The target was a bacterial DUF2642 domain-containing protein.

Target sequence: MEEFLKQLMGKKVDISCGTNATFSGEVVDIKSGILYLRDEEERVAYVAIDKIAIVWEEKEHQHRPGFVI

Starting nanobody sequence: EVQLLESGGGEVQPGGSLRLSCAASGFTFSDDSLSWYRQAPGKQREWVSTINDEGTTYYAESVKGRFTISRDNAKNTLYLQMSSLRAEDTAVYYCAKPATLPDVDAGGAPGRTYWGQGTLVTVKP

Predicted complex (target, then binder):
């Protein structure tokens, strides 16, 4: 898990710990089993990596072109 | 008070090089990860590179192989060595301090990111 999260450095992700808790943010650091996420309000959450069940990478920019004609 | 001051920006030709510096004060520099971001005119701020407190470095794909982040803990200074510059690298570059861990910080507010004022890099043909 930790090695996979390092590949997501600087990317926006959604994290689930197998509960109702879901955390969203940019991966800003990974150190000593802790994932550091910065949210849109520029606050940093500290997530224990061994508690993460699901990681969703956000598909960045507008990936739904809507009407491509 | 946490302070970050960027310098080293300027005008450069394509293929040129610049070295940006970020002088830091008001916190225990060696305990934190530090990052560079950039914002081109009319675009959202974009992550460029991070160096953690152990010296491990991370780069956006758009700059990997061309930019090198480093730190000098004795001088409380973060660097970004930029090489092979392209027109798309034109932006205001910011250094950033993410939130410090609550149990190790000697300065700054937990859970808060601090930003410098930025330094302009212009790549012109």
């Amino acid at each position: 898990m930790e090695e996979f999260l390092k590949q997501l450095m600087g990317k926006k992700v959604d994290i689930s710990c197998g509960t109702n808790a879901t955390f969203s943010g940019e991966v800003v650091d990974i150190k000593s089993g802790i994932l550091y996420l910065r949210d849109e309000e520029e606050r940093v959450a500290y997530v224990a990596i061994d508690k993460i069940a699901i990681v969703w990478e956000e598909k960045e920019h507008q990936h739904r072109p809507g009407f491509v004609i | 008070e946490v302070q970050l001051l960027e310098s080293g920006g300027g005008e450069v030709q394509p293929g040129g090089s610049l070295r940006l510096s970020c002088a830091a004060s008001g916190f225990t520099f060696s305990d934190d990860s530090l990052s560079w971001y950039r914002q081109a005119p009319g675009k959202q701020r974009e992550w460029v590179s991070t160096i953690n407190d152990e010296g491990t470095t991370y780069y956006a794909e758009s700059v990997k192989g061309r930019f090198t982040i480093s730190r000098d803990n004795a001088k409380n200074t973060l660097y970004l060595q930029m090489s092979s510059l392209r027109a798309e690298d034109t932006a205001v570059y910011y250094c950033a301090k993410p939130a410090t861990l609550p149990d190790v910080d000697a300065g700054g507010a937990p859970g808060r990111t601090y930003w410098g004022q930025g330094t302009l890099v212009t790549v012109k043909p």

All structures and effects on binding were computed predictions, not measurements.

## Trial 1: Position 99

Ala99→Lys, in the binder's CDR3 (numbered sequentially along the chain), left predicted affinity about unchanged. The starting design could not be placed reliably on the target, whereas Lys99 hydrogen-bonded to target Tyr46. That bond used the backbone and required no lysine side chain. The starting design remained the reference.

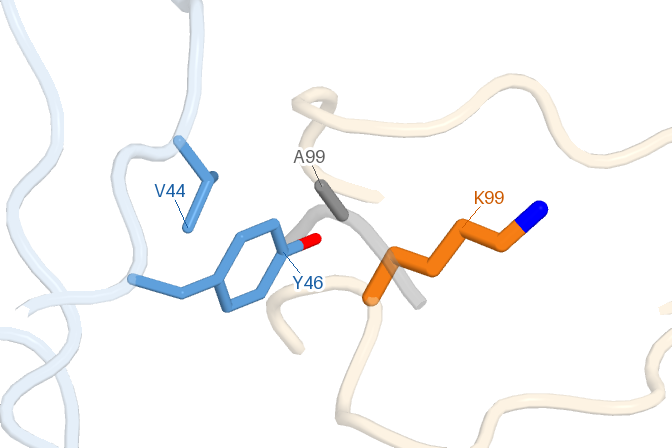
Ala99→Lys, with the old side chain in gray, the new one in orange, and target Val44 and Tyr46 in blue. Here and below, any dashes link polar atoms that lie close in one sampled model; the text goes by what most predictions agree on, which may be fewer bonds.

## Trial 2: Positions 52, 54 and 58

Asn52→Asp, Glu54→Arg and Tyr58→Asp together underperformed in silico. They rearranged the charges of CDR2 and removed an aromatic ring, but neither design had a dependable binding geometry to explain the decline.

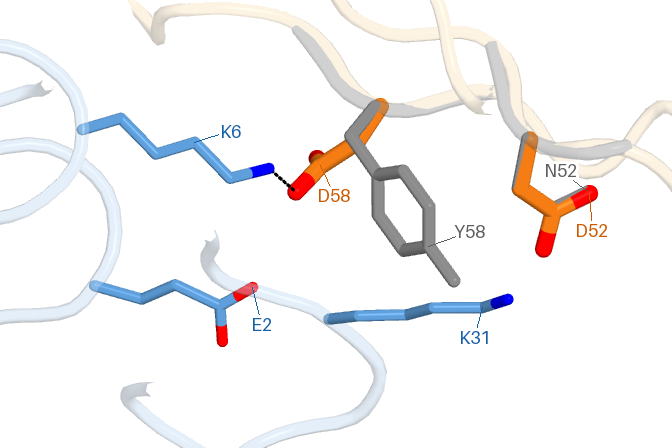
Tyr58→Asp and Asn52→Asp near target Glu2, Lys6 and Lys31, with the old binder laid onto the new pose.

## Trial 3: Position 100

The calculation disfavored Thr100→Asp, which added a negative charge to CDR3. The binder's placement remained uncertain, so no contact could account for the result.

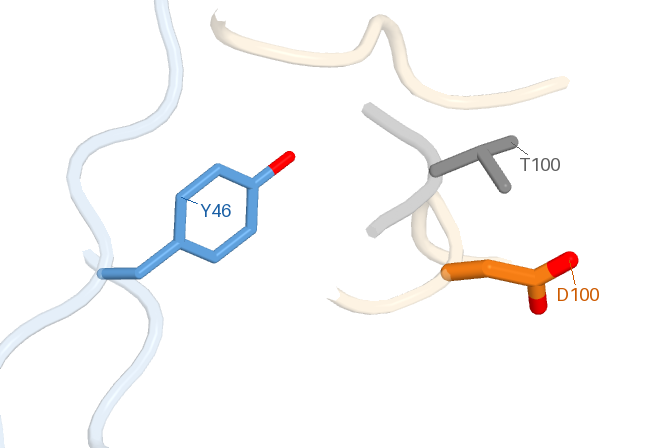
Thr100→Asp, shown with target Tyr46.

## Trial 4: Position 113

Thr113→Tyr in CDR3 gave far higher predicted affinity, and the variant became the reference. The binder now adopted a defined pose, with Tyr113 lying against target Val28, Arg38 and Val44 and forming a main-chain hydrogen bond with target Glu42. The large ring probably covered the valines and the arginine's hydrocarbon stem in a way that the short threonine could not.

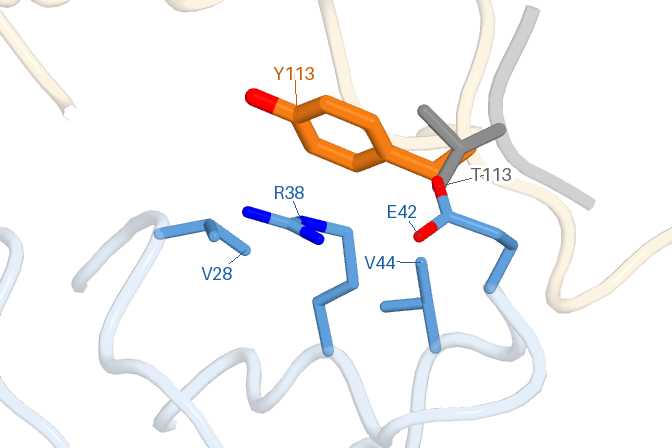
Thr113→Tyr among target Val28, Arg38, Glu42 and Val44.

## Trial 5: Position 98

Pro98→Val in CDR3 was predicted to be harmful and was not kept. Valine retained proline's contacts with target Val28, Tyr36 and Val44 and also reached Asp29. However, binder Ser33 no longer rested on that aspartate, and binder Tyr113 lost its bond to target Glu42, suggesting a small, unfavorable shift in fit.

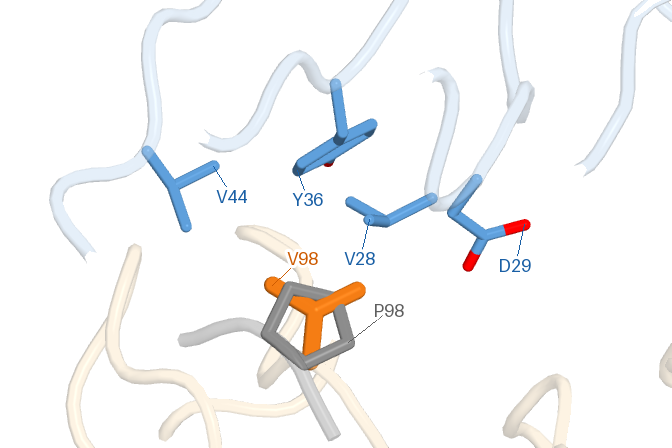
Pro98→Val beside target Val28, Asp29, Tyr36 and Val44.

## Trial 6: Positions 98, 105 and 111

Combining Pro98→Val, Asp105→Leu and Gly111→Pro in CDR3 outperformed the reference in silico, and all three were carried forward. Val98 occupied the same hydrophobic patch as proline, position 105 had no persistent contact before or after, and Pro111 gave up glycine's backbone bond to target Val44.

Elsewhere, binder Tyr37 settled against target Arg38, binder Tyr113 hydrogen-bonded to that arginine, and binder Arg112 met target Val44. These gains may have outweighed the losses seen in trial 5, which recurred, but this trial could not single out one mutation.

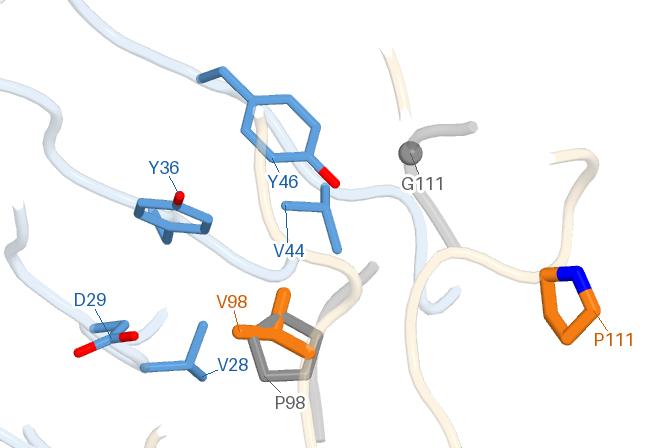
Pro98→Val and Gly111→Pro with target Val28, Tyr36, Val44 and Tyr46.

## Trial 7: Position 101

With Leu101→Asp in CDR3, predicted affinity was far lower. Leucine had nestled against target Ile34 and Tyr46 while its backbone hydrogen-bonded to target Tyr36. Aspartate held no lasting contact, probably because a carboxylate is costly to bury against hydrophobic side chains. New packing by binder Thr100, Leu105 and Pro111 on the target's tyrosines did not compensate.

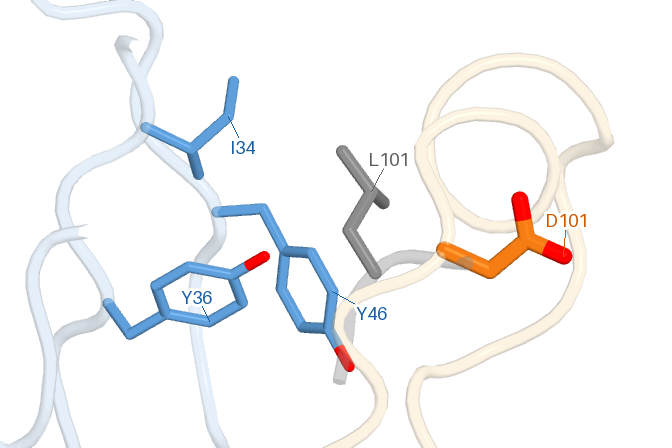
Leu101→Asp beside target Ile34, Tyr36 and Tyr46.

## Trial 8: Positions 53, 101 and 112

Asp53→Glu, Leu101→Gly and Arg112→Trp made the design far less likely to bind, by the model. In CDR2, Glu53 touched target Lys31 without aspartate's salt bridge, although binder Asp32 formed one instead. Gly101 lost leucine's contacts, and Trp112 only grazed target Val44 and Tyr46. Removal of the leucine was a plausible cause given trial 7, but was not isolated here.

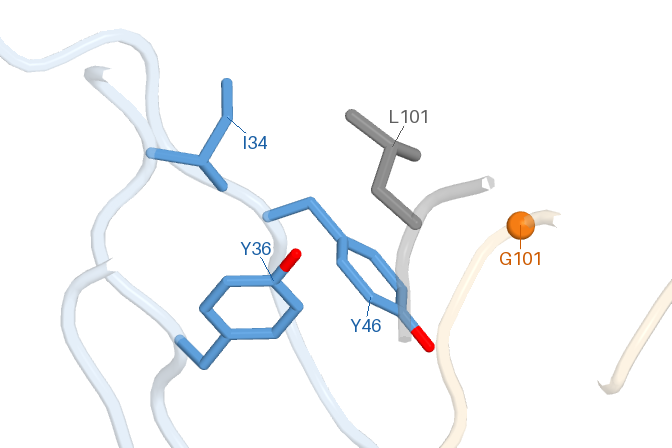
Leu101→Gly with target Ile34, Tyr36 and Tyr46.

## Trial 9: Positions 31, 50 and 58

Asp31→Tyr in CDR1, with Thr50→Glu and Tyr58→Met in CDR2, was strongly disfavored by the calculation. No reliable pose remained. In the reference, the Asp31 backbone had bonded to target Lys31, Thr50 had touched target Met9, and Tyr58 had covered target Lys6 and Met9. Placing a charge beside the methionine while removing the ring may have disrupted this patch.

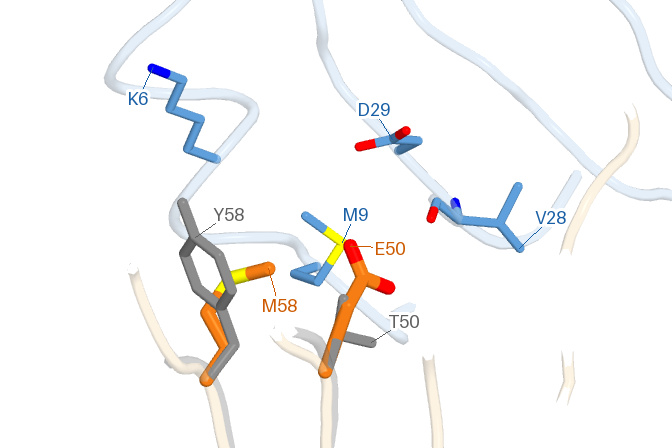
Tyr58→Met and Thr50→Glu near target Lys6 and Met9, with the variant laid onto the earlier design's pose.

## Trial 10: Positions 50, 98 and 100

Predicted affinity fell sharply with Thr50→Val, Val98→Arg and Thr100→Ile. The binder could no longer be positioned with confidence. Thr50 had contacted target Met9, and Thr100 had only brushed target Tyr36 and Tyr46. Val98 had sat on target Val28, Tyr36 and Val44, making a charged arginine there a likely, though unproven, cause.

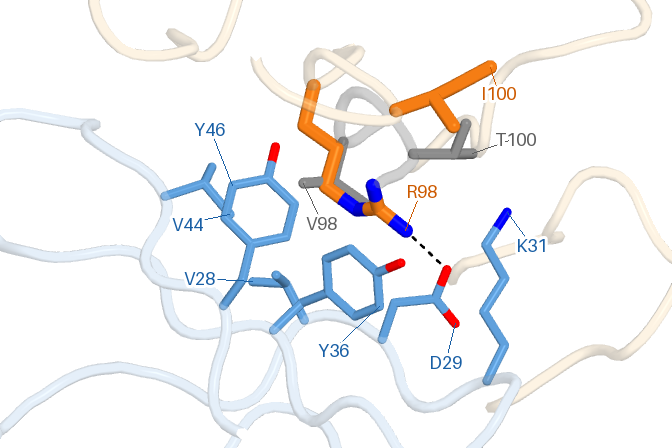
Val98→Arg and Thr100→Ile with target Val28, Tyr36, Val44 and Tyr46.

## Trial 11: Positions 53, 98 and 112

The variant carrying Asp53→Tyr, Val98→Trp and Arg112→Trp greatly underperformed in silico. Neutral Tyr53 touched target Lys31 but could not form a salt bridge. Trp98 gained a hydrogen bond to target Asp29 but left target Val44, which Trp112 only skimmed. Binder Tyr37 and Thr50 also parted from target Arg38 and Met9, respectively, suggesting that the added bulk displaced the binder.

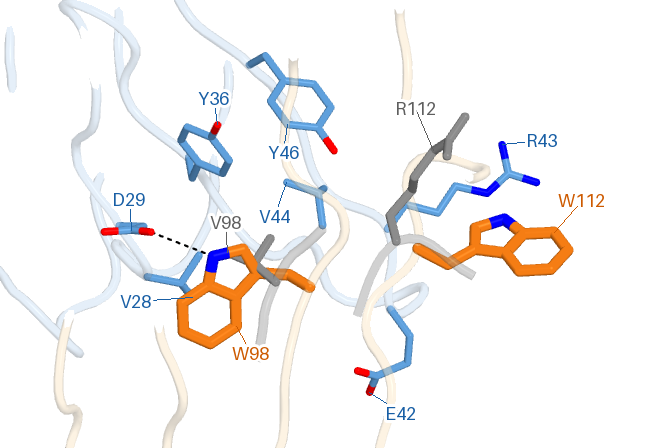
Val98→Trp and Arg112→Trp among target Val28, Asp29, Tyr36 and Val44.

## Trial 12: Position 98

The reversion Val98→Pro was predicted to be harmless but offered no gain, so valine stayed. Proline covered the same target residues. Binder Ser33 and Pro111 gained contacts, perhaps offsetting those lost by binder Tyr37 and Arg112. The improvement in trial 6 therefore probably depended on Leu105, Pro111 or both, rather than on valine.

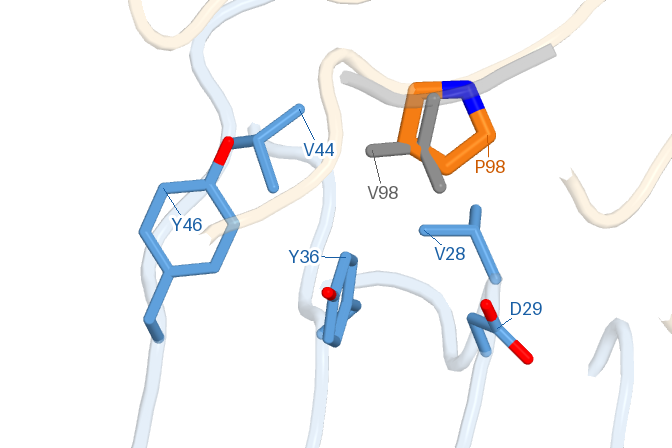
Val98→Pro against target Val28, Tyr36 and Val44.

## Trial 13: Positions 34, 109 and 113

Leu34→Met, Ala109→Gly and Tyr113→Val lowered predicted affinity. Binder positions 34 and 109 had no stable target contact in either design. Val113 still touched target Arg38 but lost the hydrogen bond to it and the packing on target Val28 and Val44. Binder Tyr37 also released that arginine. The smaller side chain at 113 was the most direct explanation, although the other mutations could have altered loop shape.

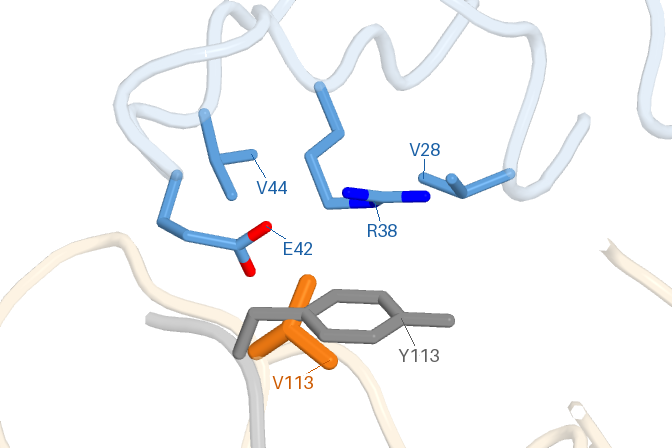
Tyr113→Val with target Val28, Arg38, Glu42 and Val44.

## Trial 14: Position 98

On its own, Val98→Arg was predicted to be very harmful. Arginine formed a salt bridge with target Asp29 and still touched Tyr36, but it abandoned target Val28 and Val44 and approached the like charge of target Lys31. Binder Tyr37 and Ala99 lost their bonds to target Arg38 and Tyr46, respectively. The new ion pair apparently could not repay the lost hydrophobic fit, supporting the interpretation of trial 10.

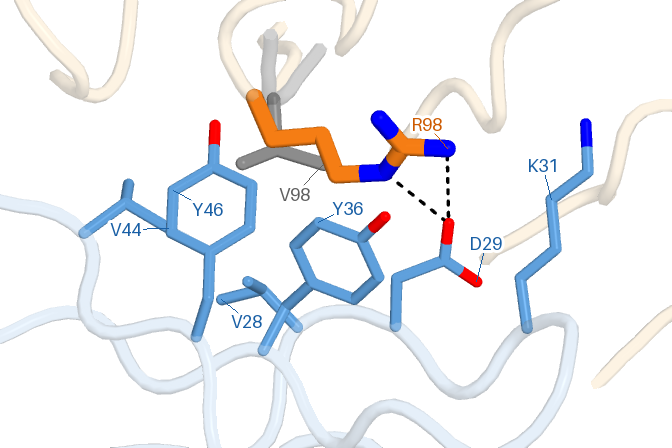
Val98→Arg near target Val28, Asp29, Lys31, Tyr36 and Val44.

## Trial 15: Positions 33, 58 and 113

By the model, binding was much less likely after Ser33→Leu, Tyr58→Gln and Tyr113→Phe. The pose became uncertain. The mutations removed the hydroxyls of Ser33 and Tyr113, residues that had hydrogen-bonded to target Asp29 and Arg38, respectively, along with the ring that had lain on target Lys6 and Met9. Any of these losses could have contributed.

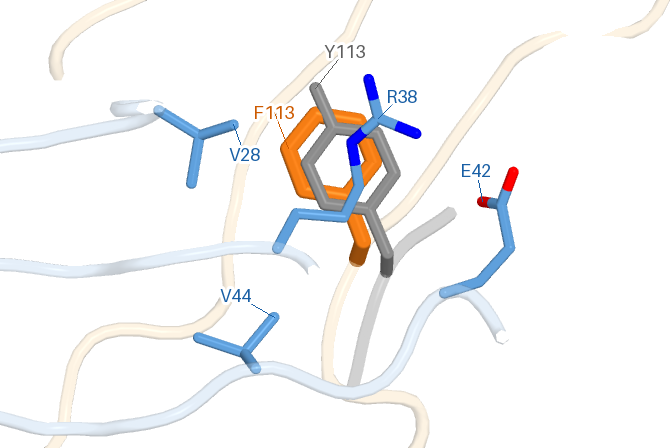
Tyr113→Phe among target Val28, Arg38, Glu42 and Val44.

## Trial 16: Position 31

Asp31→Gln in CDR1 made little difference to predicted affinity and was not adopted. Both residues hydrogen-bonded to target Lys31 through the backbone, which probably explained why the negative charge was dispensable.

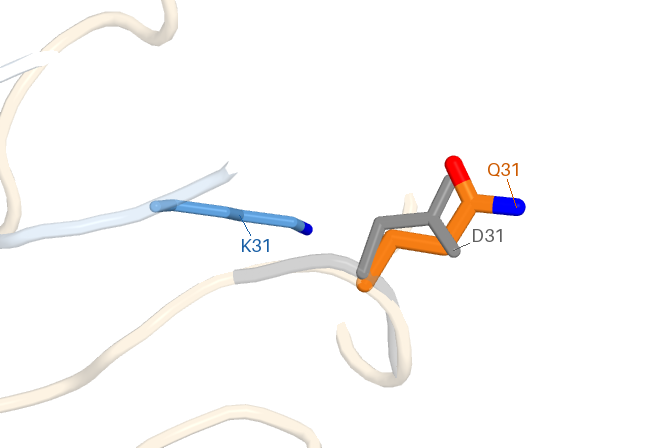
Asp31→Gln beside target Lys31.

## Final design and target preferences

The best design came from trial 6 and carried Pro98→Val, Asp105→Leu, Gly111→Pro and Thr113→Tyr. It far outperformed the starting design in silico, although its predicted interface was only moderately confident.

Final sequence: EVQLLESGGGEVQPGGSLRLSCAASGFTFSDDSLSWYRQAPGKQREWVSTINDEGTTYYAESVKGRFTISRDNAKNTLYLQMSSLRAEDTAVYYCAKVATLPDVLAGGAPPRYYWGQGTLVTVKP

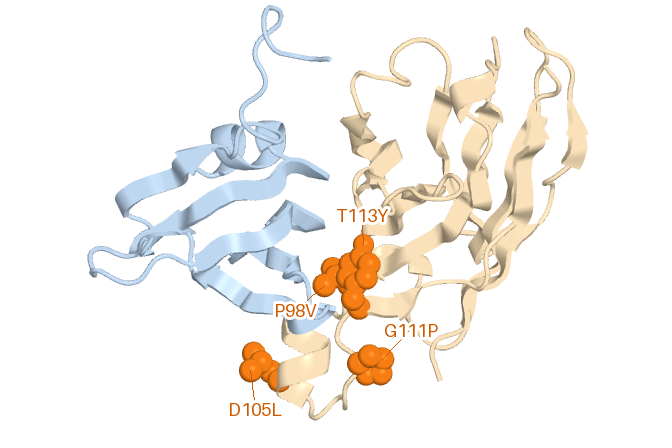
The final complex, with the target in pale blue, the binder in pale orange and side chains that differ from the start as orange spheres.

The predictions favored a CDR3 that covered the target's hydrophobic strand surface. This meant tyrosine at 113 against target Val28, Arg38 and Val44, a compact nonpolar valine or proline at 98 against target Val28, Tyr36 and Val44, and leucine at 101 against target Ile34 and Tyr46.

Around this core, the modelled binder paired Asp53 with target Lys31 and Ser33 with target Asp29, while its Trp47, Thr50 and Tyr58 gathered around target Met9. Framework Tyr37 and Trp115 lay against target Arg38 and hydrogen-bonded to target Glu26 and Glu42, respectively. Support for these side chains was weaker, because they were changed only in combination or not at all.

The predictions disfavored arginine at binder position 98, aspartate at 101, and combinations that added bulk at 98, shrank 101 or 113, or replaced Tyr58. Overall, they favored preserving close hydrophobic packing over trading it for a new polar contact.